The site on this bacterial BrnT family toxin posed a problem of mixed chemistry. Its strands carry aliphatic and aromatic side chains interspersed with charged ones, and they are flanked by a partly charged helical segment and an arginine-rich C-terminal tail. A nanobody binding here has to cover the nonpolar surface while leaving the neighbouring charges paired or solvated.

Target sequence: MAASFDWNPDKNRQLAEERGVTFERVVSSIERGGIVDVLEHPDQERCPGQMIYVVDIGQYLHLVPFVTTPDGTRFLKTIIPSRKAMRDYRRRP

Starting nanobody: EVQLVESGGGLVQAGGSLRLSCVASGITIKNAVMAWYRQPPGNERDWVATIDPVGTYYADSVKGRFTVSRDNAKNTLYLQMNSLEPEDTATYYCWDNRRGIWGQGTLVTVSS

All structures and binding effects described here came from computation, and none was measured.

In the starting model, binder V33 in CDR1 lay across target I35, V36 and D37, while CDR2 reached target I30, V38 and R74. CDR3 met target V36, D37 and the tail from R91 to P93. From the binder framework, W47 rested on target R32 and G33, and Y37 and W102 touched target P93. Each variant was compared with the parent sequence, meaning the best design up to that point. Residues are numbered sequentially along each chain, without an antibody numbering scheme.

## Variant 1: P53Y

P53Y in CDR2 was predicted to weaken binding greatly and was dropped. The proline had rested against target V38, but with tyrosine the complex could not be modelled reliably. The added bulk or the loss of proline's backbone constraint may have been responsible.

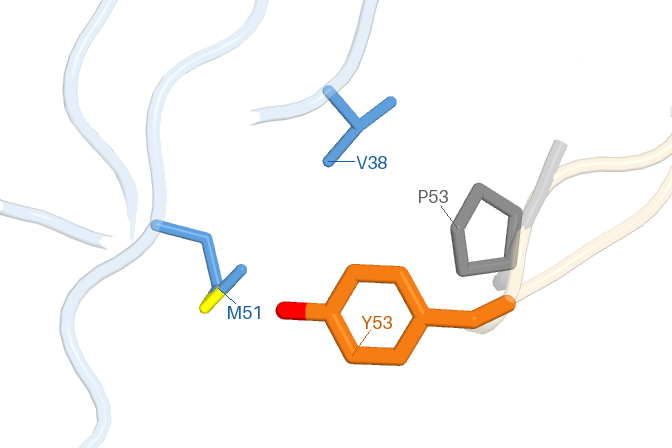
P53Y near target V38 and M51, with the old side chain in gray, the new one in orange and target residues in blue. Throughout, dashed lines are the polar contacts of just the one model drawn; a bond that most other predictions lack is treated as absent in the text.

## Variant 2: N97F

Predicted binding was far weaker with N97F in CDR3, so the parent sequence stayed unchanged. The asparagine had touched target V36, and the variant gave no dependable binding geometry. Possibly a phenyl ring needed more room than was available beside the target strand.

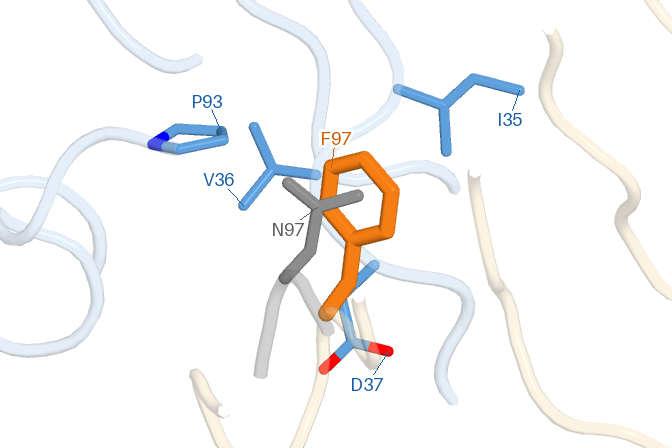
N97F with target I35, V36, D37 and P93.

## Variant 3: N97P

N97P was predicted to strengthen binding and became part of the parent sequence. Proline kept the contact with target V36. Next to it, binder R98 now lay against target D37 and Y89, adding to its existing salt bridge with D37. Proline is compact and restricts the backbone, so it may have held CDR3 in a shape that seated the arginine better.

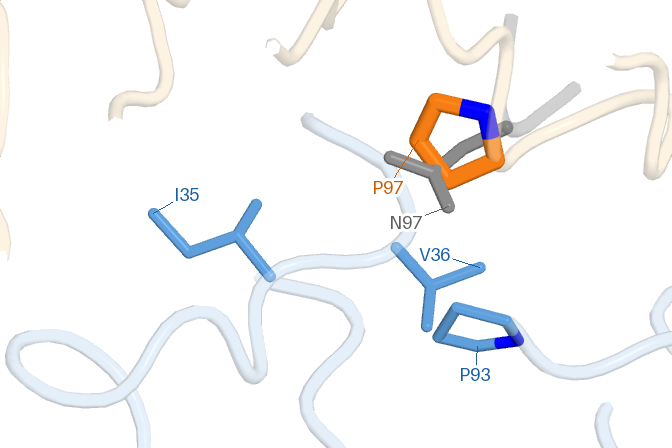
N97P with target I35, V36 and P93.

## Variant 4: I29L

I29L in CDR1 was predicted to be tolerated, with essentially no change, and was not carried forward. Neither isoleucine nor leucine made a persistent contact with the target, consistent with a conservative exchange outside the interface.

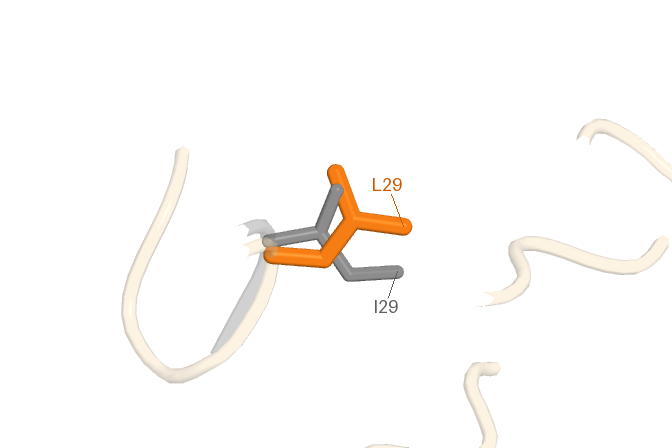
I29L, with no target residue near enough to be drawn.

## Variant 5: R98Y

The CDR3 substitution R98Y was predicted to be severely damaging and was discarded. Arginine had formed a salt bridge with target D37 and leaned on target Y89. No trustworthy model of the variant complex emerged, so the new contacts were unknown. Tyrosine cannot supply a positive charge, however, which made loss of the ion pair a likely cause.

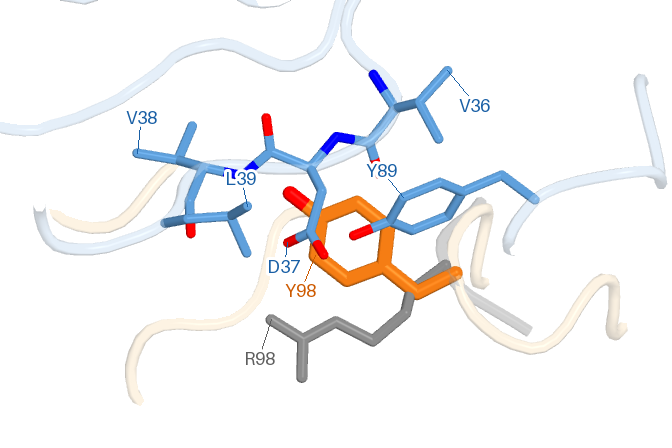
R98Y superimposed on the parent's pose, with target V36, D37, V38, L39 and Y89.

## Variant 6: R98K

With R98K, predicted binding was about the same, and the parent sequence kept its arginine. Lysine preserved both the salt bridge to target D37 and the contact with target Y89, although binder W95 lost touch with target R92. Set beside the tyrosine result, this suggested that the position needed a positive charge on a long, flexible side chain, which either basic residue could provide.

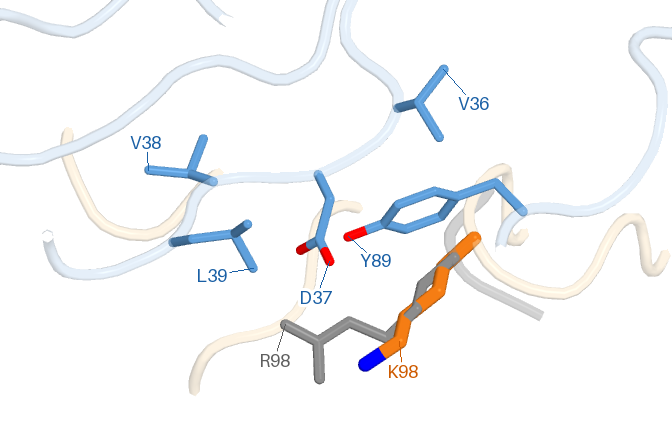
R98K with target V36, D37, V38, L39 and Y89.

## Variant 7: D52S

D52S in CDR2 was predicted to weaken binding sharply and was not kept. Aspartate had sat against target V38, which the shorter serine only grazed. Binder V33 also lost contact with that valine, and binder Y57 lost its hydrogen bonds to target Y53 and R74. New contacts from binder V54 to target V38 and Y53 did not compensate. The spread of these changes suggested that the aspartate helped to position the surrounding loop.

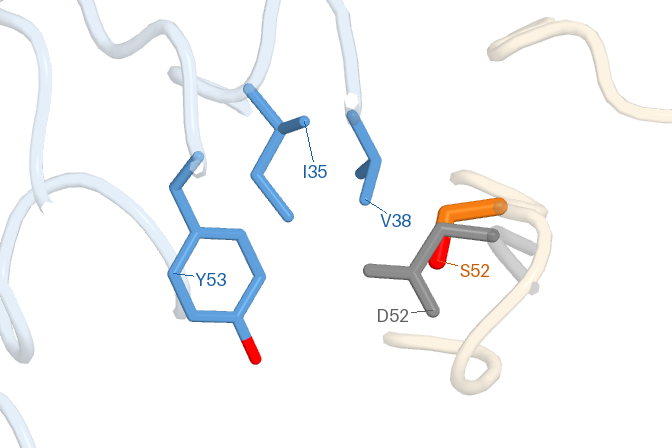
D52S with target I35, V38 and Y53.

## Variant 8: V54E

Predicted binding became much weaker with V54E in CDR2, and the variant was set aside. Valine had touched target F66 and R74 and made a backbone hydrogen bond to R74. Glutamate kept that bond and the F66 contact, but it no longer packed against the arginine and formed no salt bridge with it. Farther away, binder W95 and W102 lost contact with target R92 and P93, respectively. The likely cost was placing an unpaired carboxylate against an aromatic surface.

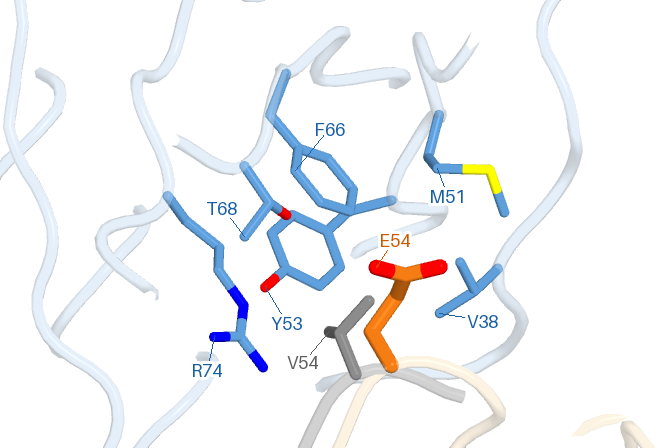
V54E with target V38, M51, Y53, F66, T68 and R74.

## Variant 9: P53F

P53F was predicted to be highly damaging, so proline stayed. Phenylalanine retained the contact with target V38 and also reached target M51, so the contacts did not explain the result. Since tyrosine had also fared badly here, the loop may have depended on proline's compact shape or constrained backbone.

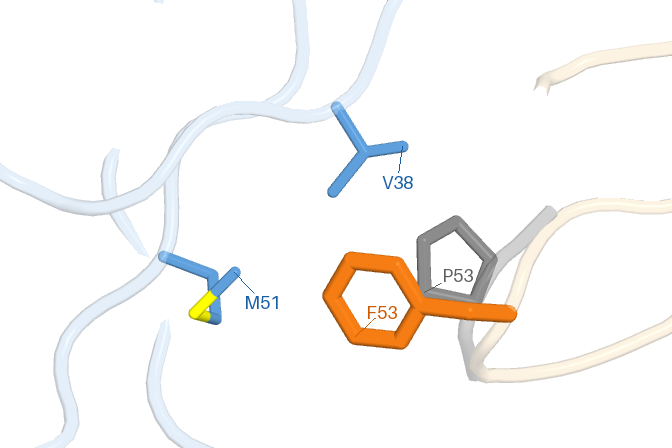
P53F with target V38 and M51.

## Variant 10: T50H

The CDR2 substitution T50H was predicted to weaken binding greatly and was rejected. Threonine had only brushed target G33. Histidine reached target I35, while binder V33 lost its contact with target V38. The larger, polar ring may have fitted poorly against the isoleucine and disturbed the packing nearby.

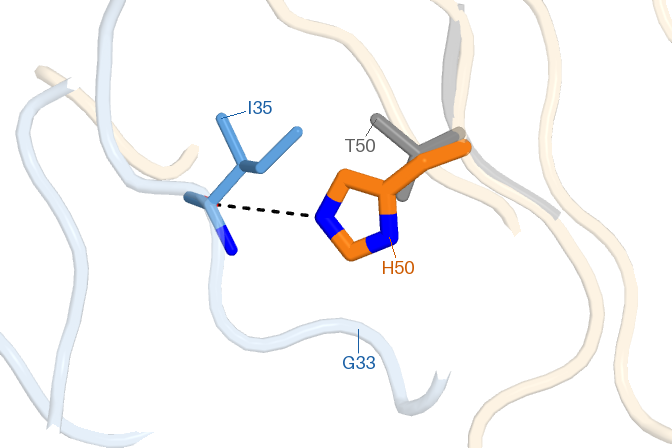
T50H with target G33 and I35.

## Variant 11: G55P

With G55P in CDR2, predicted binding was far weaker, and glycine was retained. It had made only a glancing contact with target R74, and the proline variant could not be placed on the target with confidence. Glycine can adopt backbone angles that proline cannot, so the substitution may have distorted the CDR2 turn.

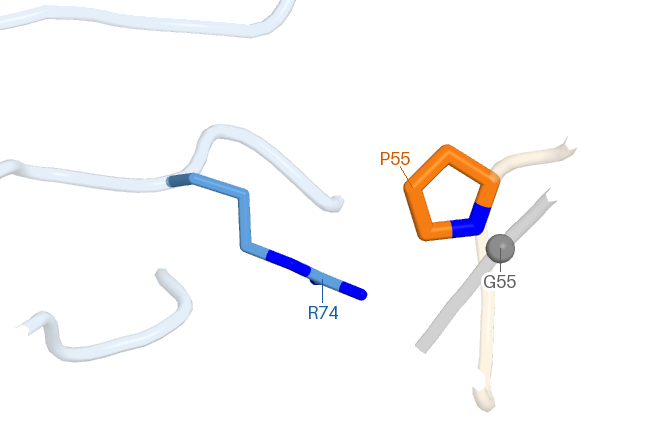
G55P with target R74.

## Variant 12: Y57E

Y57E in CDR2 was predicted to be strongly damaging and went no further. Tyrosine had covered target A3, I30 and I35 while hydrogen bonding to target Y53 and R74. Glutamate kept the I30 contact and formed a salt bridge with R74, but it also came close to the like charge of target E31. Elsewhere, binder V54 gained a contact with target Y53, while binder W95 and W102 parted from target R92 and P93, respectively. The ion pair apparently could not offset the repulsion and the loss of the tyrosine's interactions.

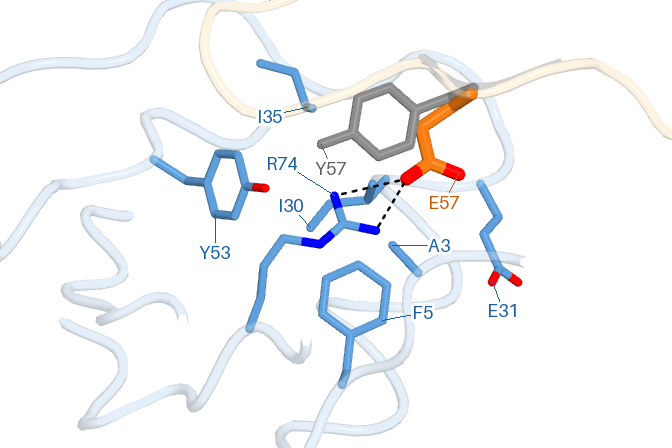
Y57E with target A3, F5, I30, E31, I35, Y53 and R74.

## Variant 13: V54F

V54F was predicted to be advantageous and joined N97P in the parent sequence. Like valine, phenylalanine lay against target F66 and R74, though without the backbone hydrogen bond to R74. Binder D52 exchanged its contact with target V38 for a hydrogen bond to target Y53, and binder Y57 gained a contact with target E31. A phenyl ring can interact well with both another aromatic ring and a guanidinium group. The benefit may have come from that match, from the adjustments nearby, or from both.

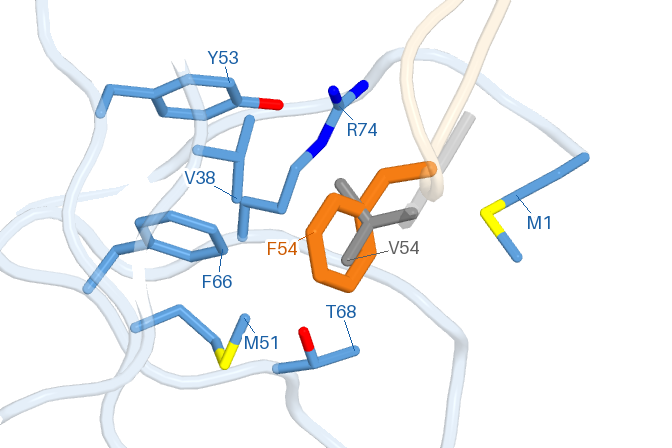
V54F with target M1, V38, M51, Y53, F66, T68 and R74.

## Variant 14: F54L

Predicted binding was weaker with F54L, so phenylalanine remained. Leucine still touched target F66 and R74, but the neighbouring adjustments were reversed. Binder D52 returned to target V38 and gave up its hydrogen bond to target Y53, and binder Y57 left target E31. This suggested that the size or flatness of the ring mattered beyond hydrophobicity alone.

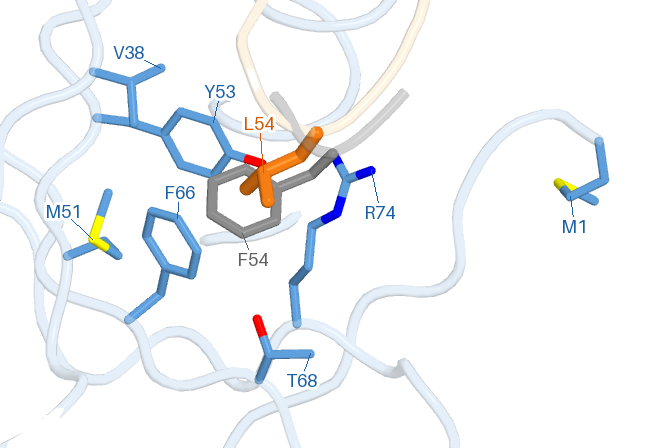
F54L with target M1, V38, M51, Y53, F66, T68 and R74.

## Variant 15: W95I

W95I in CDR3 was predicted to weaken binding and was not adopted. Tryptophan had spanned target R91, R92 and P93, whereas isoleucine made no lasting contact with the target. A new hydrogen bond between the backbones of binder R98 and target V36 did not make up the difference. The broad indole ring probably reached the tail in a way that a shorter, branched side chain could not.

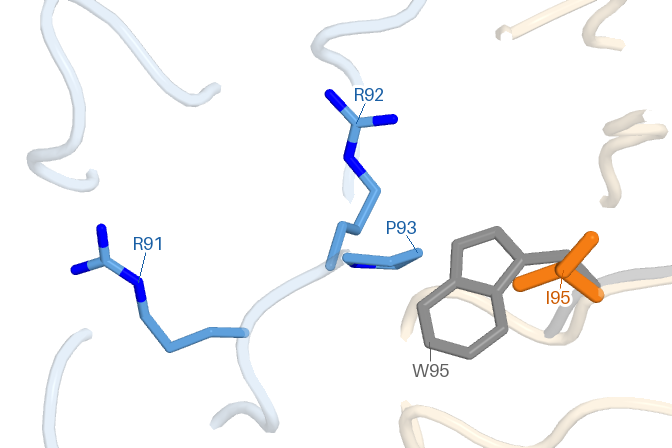
W95I with target R91, R92 and P93.

## Variant 16: P53F alongside F54

P53F, now made in the parent sequence containing F54, was again predicted to be highly damaging and was discarded. Proline had touched target V38, but this time phenylalanine found no stable partner on the target. Binder D52 lost its hydrogen bond to target Y53, and binder W95 lost contact with target R92. The penalty thus appeared whether or not the ring reached the target, supporting a structural role for the proline.

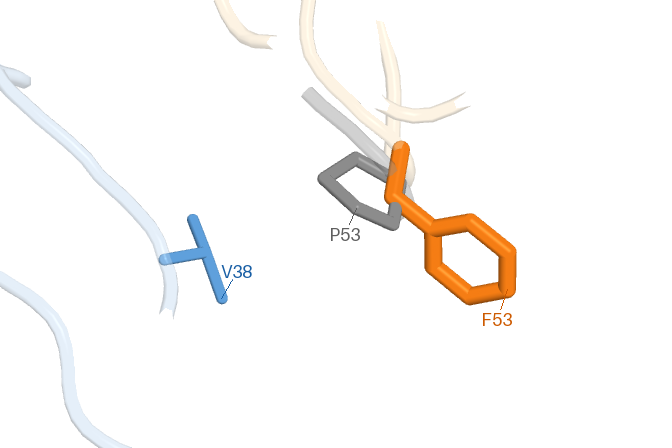
P53F with target V38.

## The resulting design

The best design overall was N97P/V54F, which was predicted to bind far more strongly than the starting nanobody and had a confidently modelled interface.

Final sequence: EVQLVESGGGLVQAGGSLRLSCVASGITIKNAVMAWYRQPPGNERDWVATIDPFGTYYADSVKGRFTVSRDNAKNTLYLQMNSLEPEDTATYYCWDPRRGIWGQGTLVTVSS

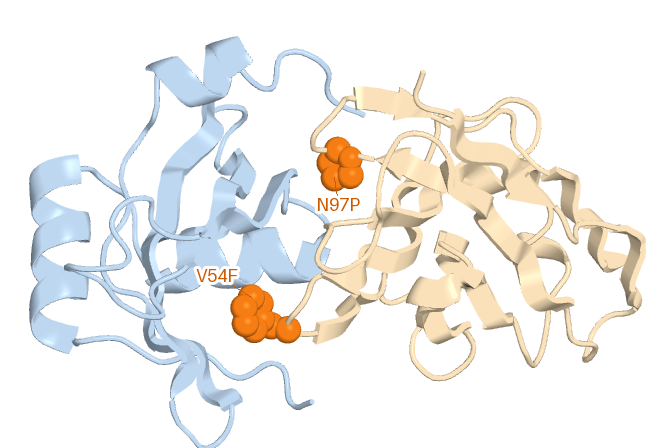
The whole final complex, with the target in pale blue, the binder in pale orange and the side chains of N97P/V54F as orange spheres.

## What the target wanted from a binder

In CDR2, the predictions favored aromatic side chains where the target mixed nonpolar surface with charge. Binder F54 lay against target F66 and R74, and binder Y57 covered target I30, E31 and I35 while hydrogen bonding to R74. Around them, binder D52 hydrogen bonded to target Y53, binder P53 met target V38, and binder G55 probably allowed the loop to turn.

In CDR3, the predictions favored a broad ring at W95 for the target's tail, a compact proline at 97 beside target V36, and arginine or lysine at 98 to pair with target D37. Binder V33, Y37, W47 and W102 completed the modelled interface, but they were never varied, so their preferences remained unknown.

The predictions argued against aromatic residues at binder positions 53, 97 and 98, histidine at 50, serine at 52 and proline at 55, and against aliphatic replacements for the rings at 54 and 95. They also disfavored glutamate at 54 or 57, despite the nearby positive charge of target R74. A new contact or salt bridge was not in itself enough for stronger predicted binding, and both favored substitutions kept their position's packing partners while neighbouring residues gained contacts.